# Reshaping an antibody Fv against RUSC1

The surface this antibody covers on human RUSC1, the AP-4 complex accessory subunit, spans helices, loops and short strands. It combines a hydrophobic proline and phenylalanine with several positively charged arginines.

Target sequence: DVGHLVLTTLCPALHALVADGLKPFRKDLITGQRRSSPWSVVEASVKPGSSTRSLGTLYSQVSRLAPLSSSRSRFHAFILGLLNTKQLELWFSSLQEDAGLLSLLYLPTGFFSLARGGCPSLSTELLLLLQPLSVLTFHLDLLFE

Starting Fv: VH: QVQLVQSGAEVKKPGSSVKVSCKASGYTFTDYWIHWVRQAPGQGLEWMGVINPRGGSTDYNQRFKGRVTITADESTSTAYMELSSLRSEDTAVYYCARDEYDSGWYFDLWGQGTLVTVSS VL: DIVMTQTPLSLSVTPGQPASISCRSSQSLLHYDGYTYLHWYLQKPGQSPQLLIYEVSNRFSGVPDRFSGSGSGTDFTLKISRVEAEDVGVYYCMQGTYFPLTFGQGTKLEIK

Predicted structure:
Amino acid sequence: DVGHLVLTTLCPALHALVADGLKPFRKDLITGQRRSSPWSVVEASVKPGSSTRSLGTLYSQVSRLAPLSSSRSRFHAFILGLLNTKQLELWFSSLQEDAGLLSLLYLPTGFFSLARGGCPSLSTELLLLLQPLSVLTFHLDLLFE
Amino acid sequence: QVQLVQSGAEVKKPGSSVKVSCKASGYTFTDYWIHWVRQAPGQGLEWMGVINPRGGSTDYNQRFKGRVTITADESTSTAYMELSSLRSEDTAVYYCARDEYDSGWYFDLWGQGTLVTVSS
Amino acid sequence: DIVMTQTPLSLSVTPGQPASISCRSSQSLLHYDGYTYLHWYLQKPGQSPQLLIYEVSNRFSGVPDRFSGSGSGTDFTLKISRVEAEDVGVYYCMQGTYFPLTFGQGTKLEIK
């Protein structure tokens, strides 16, 4: 089953990739500490002026899904939604182009920081691996477990 | 079988350093933040800091910044906490604890604790 | 730092009686993401702490249903509907909303 394969292989792999080098805390004196998780990277990536409107629409949709009880489930649902809307490559490309955000979220030795700076072939390799997924048609249930 | 196992008790002189280990087994080490918490005799719990075992990023309680170093070795599934310039008030039981990346900073598994005694 | 204040600091309970422990924070623990990161731990004599309740009211796996948590904002409560001998130890609340993570001073539960 395609949905099962995506949930058991792709989503965990992308979750681990986004977690690589992630800083534990970002402190905000007004709103408290910013909890760092792969979902918090999604949240930061869709702020105004950083991505296309379609990514923000998906984020809003996933954020409002009441049955999702954890940030990991929201992260997985976001990946499924990116597949359905053919935006997986776009999201990763947009994230890698945002140097200010990456320096806020990650150590310089994290995957995305290296892909932006010292080892740019990592970005090329990731996008090449993701490209076939962006041209295939998916109809995945965002609440799929 | 899911557990965090810490190194044994240590007795240290003031001014020296101690390095406590915390070995994870039964789960994927790199899926969890590792925290360190200490408890002086007869006292409550005090959070010291945290490490992301994927890439080694850390954050420390300001009270300990400069004296505490937390590291992790993915290949052995082991986290370490080193506290330098020891003083008698550093006598405490030191715990490691795990916290899932996507959780709300709660510790669902703790090590057994390591007593560090600092005396002349 | 967020100060977490527990009351009472010590509690002596006859087996089968209810117990209630209060935890108050110096600032609201409601995070801008809508969650309240208030957690409860039990440290039995001679043992490491163990998680009882996370995010105010969610029982951790394996925790008996006689334990419950409630509260909001700055005021939180842990209740034990019927205390058993195995419940003795020190109970701690902890907040995760603000850096650094901070614990209450603990409430020692004893059997009368």

Every structure and outcome here is computed, with binding judged from predicted complexes rather than measured at the bench. Antibody residues are marked VH or VL, and numbering runs sequentially along each chain. Each design is compared with the parent sequence, the best one so far.

## Design 1: VL p.Asp33Glu and p.Thr97Ile

Q: What do a longer acid in CDR-L1 and an isoleucine in CDR-L3 do?

A: The design ranks far lower and is dropped. In the parent sequence, VL Asp33 only grazes target Arg35, and VL Thr97 grazes target Gln33. The new complex is too uncertain for its contacts to explain the loss.

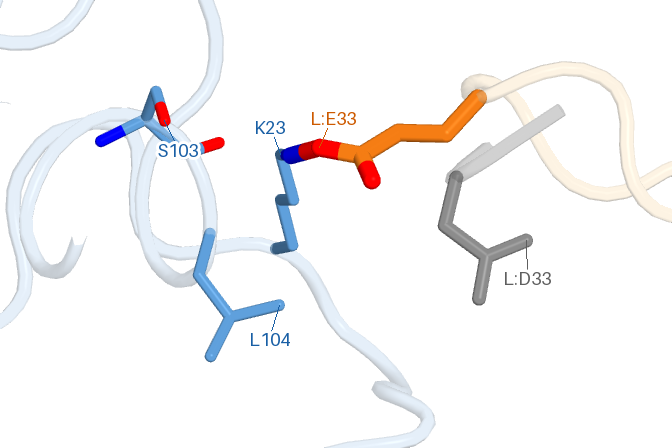
VL p.Asp33Glu near target Lys23, Ser103 and Leu104, with the old binder overlaid on the new pose (old side chain gray, new orange, target blue). Only one of the repeated predictions is pictured each time, with dashes for its possible hydrogen bonds; only those that persist from model to model count as bonds in the text.

## Design 2: VH p.His35Glu, VL p.His31Tyr and VL p.Asp33Glu

Q: What if that longer acid comes with two histidine replacements?

A: Predicted binding is about the same, so the parent sequence stays. Neither histidine has a steady target contact, whereas VH Glu35 forms a salt bridge with target Arg35 and VL Tyr31 rests against target Arg34. VL Glu33 pairs with target Arg74 but sits near the like-charged target Glu43, and VH Glu100 loses its bridge to target Arg72. Gains and costs may cancel.

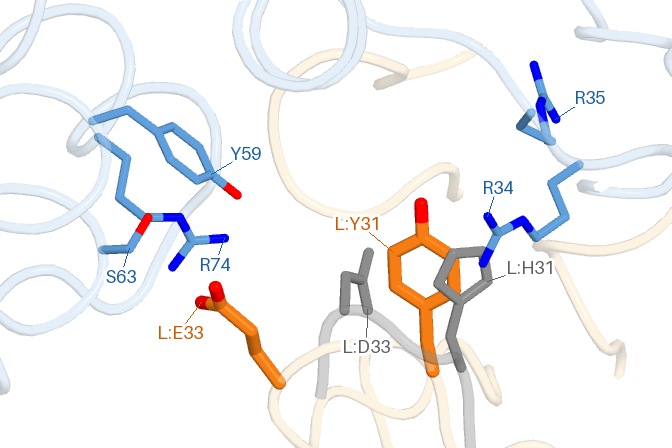
VL p.Asp33Glu and p.His31Tyr, overlaid on the new pose, with target Arg34, Arg35, Tyr59, Ser63 and Arg74.

## Design 3: VL p.Asp33Glu, p.Gly96Ser and p.Thr97Ile

Q: How does the first pair of changes fare with an added serine?

A: Predicted affinity falls sharply, and nothing is kept. VL Gly96 has no steady target contact to lose, and the new pose is unreliable. Suspicion falls on VL Ile97, shared with design 1 and absent from design 2, though it is not tested alone.

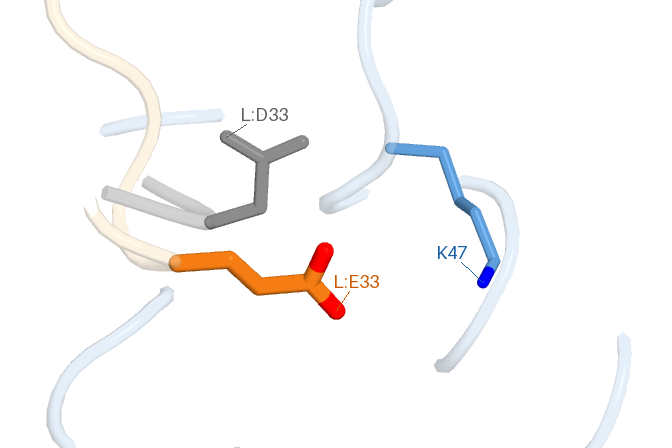
VL p.Asp33Glu, overlaid on the new pose, with target Lys47.

## Design 4: VH p.Asp99Glu and VL p.Phe99Tyr

Q: What comes of a longer CDR-H3 acid and a hydroxyl on a CDR-L3 ring?

A: This pair ranks much lower and is discarded. VL Phe99 lies against target Phe25 and Gln33, while VH Asp99 has no steady target partner. Without a dependable new pose, neither change can be singled out.

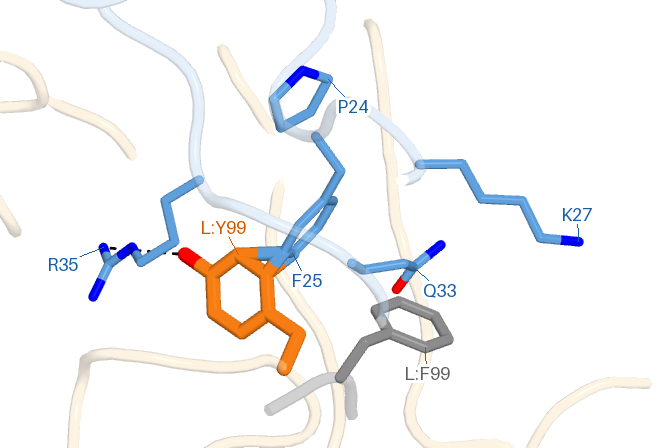
VL p.Phe99Tyr with target Pro24, Phe25, Lys27, Gln33 and Arg35.

## Design 5: VL p.His31Tyr and p.Phe99Trp

Q: How do larger aromatics in two VL loops compare?

A: Predicted binding is stronger, making this the parent sequence. Unlike the histidine, VL Tyr31 leans on target Arg35 and hydrogen-bonds to its backbone. VL Trp99 keeps the contacts with target Phe25 and Gln33, which its broader ring may cover more fully. VL Tyr32 also gains a hydrogen bond to target Glu43. Either change could account for the gain.

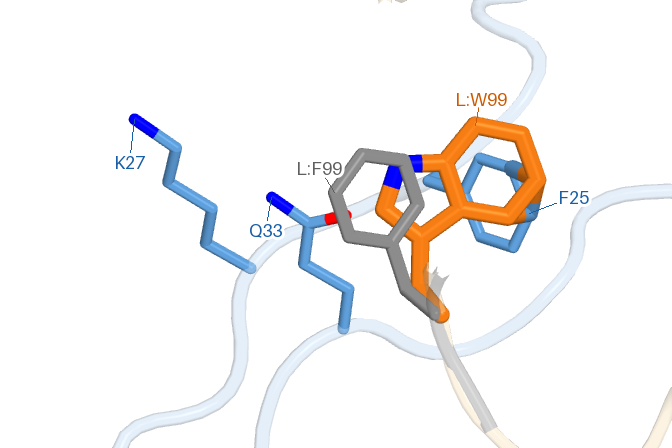
VL p.Phe99Trp with target Phe25, Lys27 and Gln33.

## Design 6: VH p.Val50Tyr and p.Asp59Ile

Q: What happens when CDR-H2 gains a ring and loses a charge?

A: Predicted binding is far weaker, so both changes are dropped. VH Val50 and Asp59 both sit against target Pro24, and the aspartate also meets target Phe25. Tyrosine may crowd this spot, but there is no trustworthy pose to confirm it.

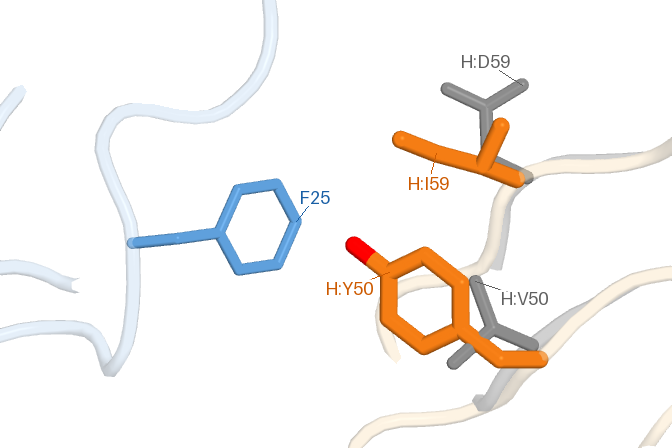
VH p.Asp59Ile and p.Val50Tyr, overlaid on the new pose, with target Phe25.

## Design 7: VL p.Tyr32Ser and p.Asp33Glu

Q: What about a small serine beside a longer acid in CDR-L1?

A: It ranks higher, and both changes carry forward. VL Tyr32's contacts with target Arg34 and Glu43 disappear, and neither new residue steadily touches the target. Elsewhere, VL Tyr31 gains contact with target Arg34, VL Tyr35 hydrogen-bonds to the backbone of target Leu68, and VH Asp102 meets target Pro38. The benefit may be an indirect resettling, despite lost VH contacts with target His15 and Ser36.

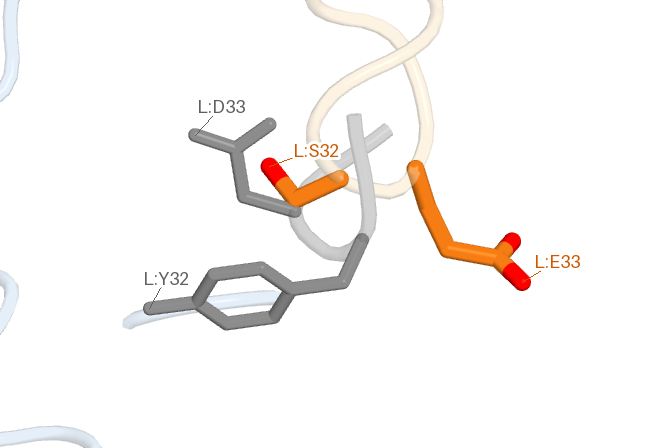
VL p.Tyr32Ser and p.Asp33Glu, overlaid on the new pose, with no target residue near enough to draw.

## Design 8: VH p.His35Glu, VL p.Ser32Tyr and VL p.Leu101Ile

Q: What if that tyrosine returns alongside a VH acid and a VL isoleucine?

A: The ranking hardly moves, and the parent sequence stands. VH Glu35 forms a salt bridge with target Arg35, which the histidine only brushes. VL Tyr32 reaches target Glu43, and VL Ile101 adds target Arg35 to leucine's contact with target Phe25. Possibly offsetting this, VH Trp33 loses target Leu22 and Lys23, and VH Arg54 loses target Ala19.

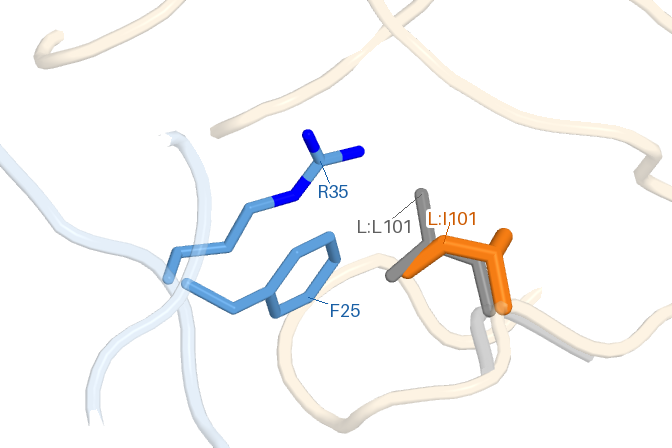
VL p.Leu101Ile with target Phe25 and Arg35.

## Design 9: VL p.Ser32Tyr and p.Trp99Tyr

Q: How does tyrosine at both positions fare?

A: Predicted affinity falls, and the pair is set aside. VL Tyr32 gains contact with target Glu43, while VL Tyr99 keeps tryptophan's contacts with target Phe25 and Gln33. The cost may lie at VH Asp102, which loses its contact with target Pro38 and its hydrogen bonds to target Ser37 and the Trp39 backbone.

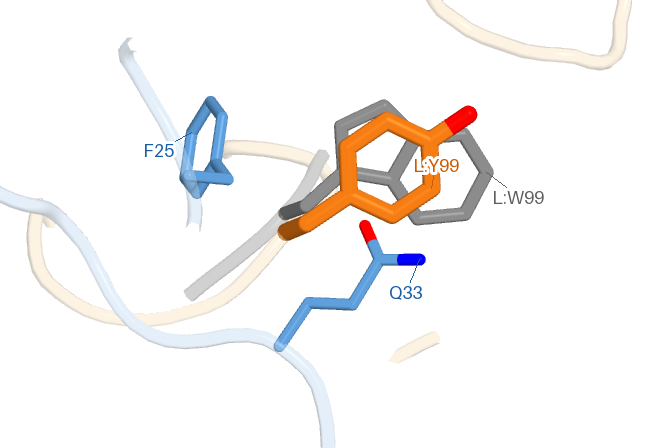
VL p.Trp99Tyr with target Phe25 and Gln33.

## Design 10: VH p.His35Glu, VL p.Ser32Tyr and VL p.Trp99Tyr

Q: And if a VH glutamate joins those tyrosines?

A: The design ranks far below the parent sequence, which stays. Only VH Glu35 separates it from design 9, so the acid appears harmful in this setting, despite pairing with target Arg35 in others. The pose is too uncertain to show why.

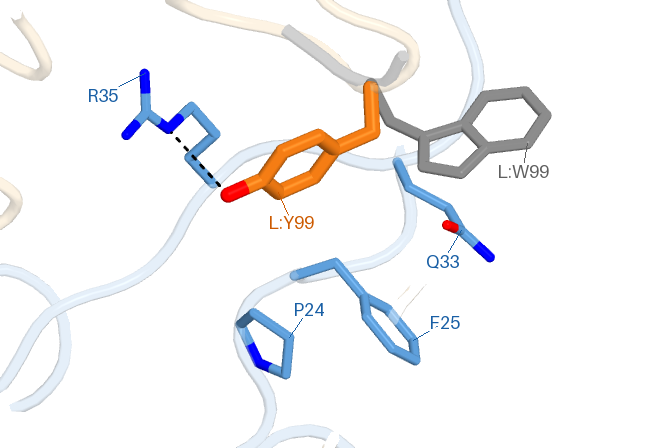
VL p.Trp99Tyr with target Pro24, Phe25, Gln33 and Arg35.

## Design 11: VH p.His35Glu, VH p.Val50Ile, VH p.Asp99Glu and VL p.Thr97Val

Q: What do two glutamates and two branched hydrophobic residues do together?

A: Predicted affinity rises, giving a new parent sequence. VH Glu35 turns a glancing contact with target Arg35 into a salt bridge. VH Glu99 keeps the bridge that aspartate by now makes to the same arginine, and VL Val97 keeps threonine's backbone hydrogen bond to it. VH Ile50, like valine, sits against target Pro24. Surrounding the arginine's positive charge with two acids plausibly helps, but no change is isolated.

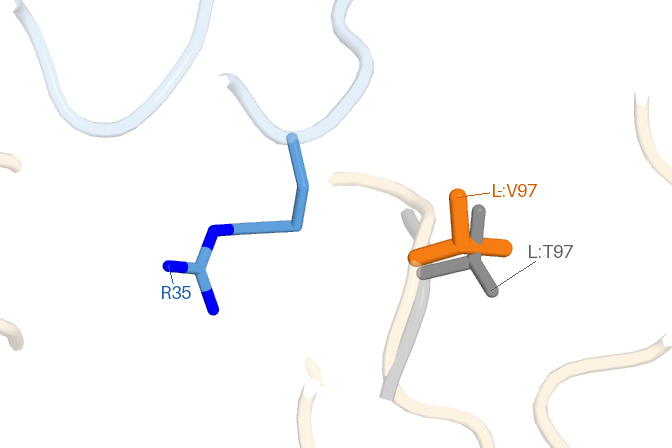
VL p.Thr97Val with target Arg35.

## Design 12: VL p.Ser32Tyr and p.Trp99Tyr

Q: How does the tyrosine pair behave in this parent sequence?

A: Predicted binding is essentially unchanged, and the pair is not adopted. VL Tyr32 skims target Glu43 as serine does, and VL Tyr99 preserves the contacts with target Phe25 and Gln33. VH Asp102 loses nothing this time, which may explain the contrast with design 9.

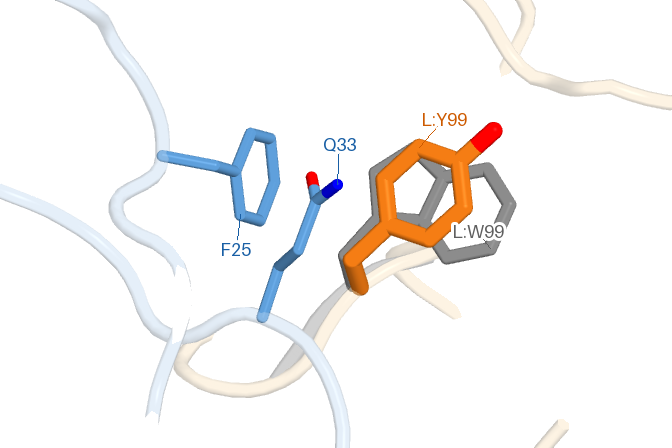
VL p.Trp99Tyr beside target Phe25 and Gln33.

## Design 13: VH p.Tyr101Met

Q: What happens when flexible methionine replaces a CDR-H3 ring?

A: It ranks about level, so tyrosine stays. VH Tyr101 rests on target Ala19 and Pro38, which methionine touches only lightly. Other contacts shift both ways: VH Ile50 gains target Phe25, while VH Glu100 loses its bridge to target Arg72. The ring appears dispensable.

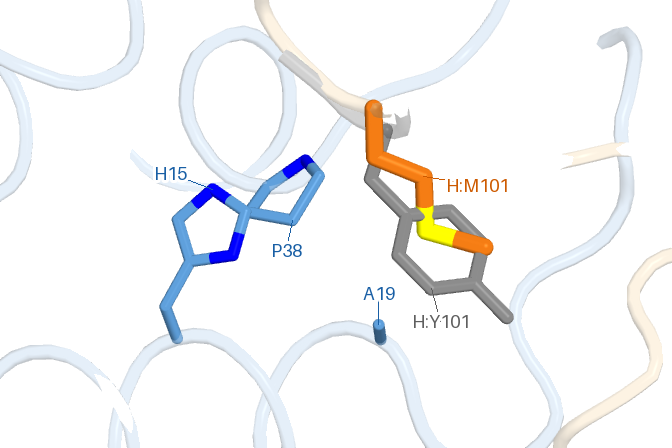
VH p.Tyr101Met with target His15, Ala19 and Pro38.

## Design 14: VH p.Gly56Asn and VL p.Tyr98His

Q: What do asparagine in CDR-H2 and histidine in CDR-L3 bring?

A: Predicted affinity holds roughly steady, and neither is kept. VH Asn56 grazes target Leu107 as glycine does, and VL His98 takes over tyrosine's contact with target Arg34. Either flat ring seems able to lie against this arginine.

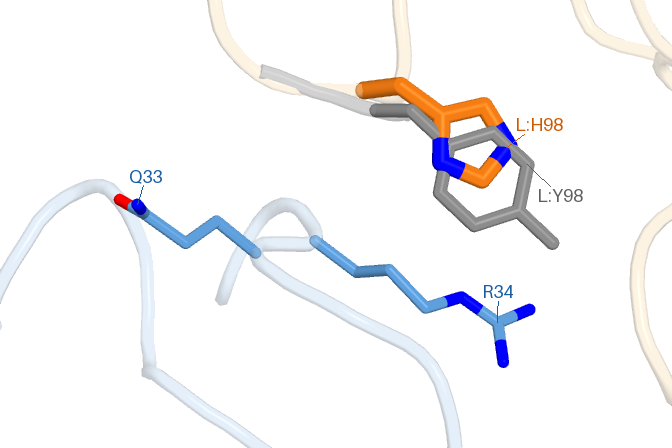
VL p.Tyr98His with target Gln33 and Arg34.

## The resulting Fv

Design 11 is the best overall, ranking far higher than the start with a confidently predicted interface. Its VH carries p.His35Glu, p.Val50Ile and p.Asp99Glu. Its VL carries p.His31Tyr, p.Tyr32Ser, p.Asp33Glu, p.Thr97Val and p.Phe99Trp.

Final sequence: VH: QVQLVQSGAEVKKPGSSVKVSCKASGYTFTDYWIEWVRQAPGQGLEWMGIINPRGGSTDYNQRFKGRVTITADESTSTAYMELSSLRSEDTAVYYCAREEYDSGWYFDLWGQGTLVTVSS VL: DIVMTQTPLSLSVTPGQPASISCRSSQSLLYSEGYTYLHWYLQKPGQSPQLLIYEVSNRFSGVPDRFSGSGSGTDFTLKISRVEAEDVGVYYCMQGVYWPLTFGQGTKLEIK

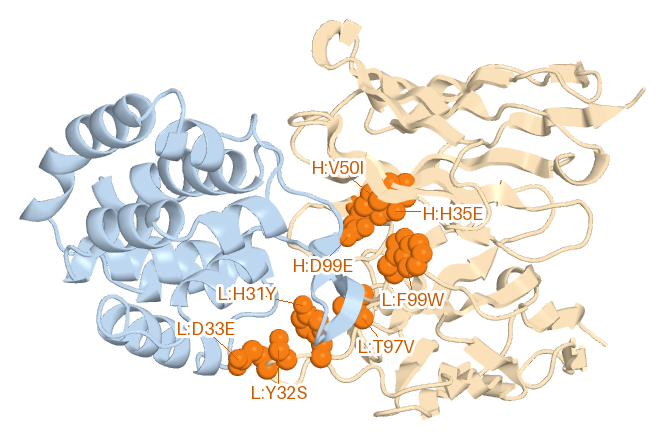
The final complex, with the target pale blue, the binder pale orange and changed side chains as orange spheres.

## What RUSC1 wants from a binder

The predictions favor acids facing the target's arginines: VH Glu35 and Glu99 at target Arg35, and VH Glu100 at target Arg72. Context matters, since the first two accompany a gain only when combined with each other, VH Ile50 and VL Val97. VH Asp102 is never varied, but its hydrogen bonds to target His15, Ser37 and Trp39 look worth preserving.

Around target Pro24 and Phe25, they favor hydrophobic cover from VH Trp33, Trp47 and Ile50 and from VL Trp99 and Leu101. Rings at VL 31 and 98 suit target Arg34, while VL 32 can stay small.

They disfavor VH Tyr50 with Ile59, and the combinations carrying VL Ile97. Designs with tyrosine at VL 99 at best match their parent sequence, so tryptophan is the safer predicted choice.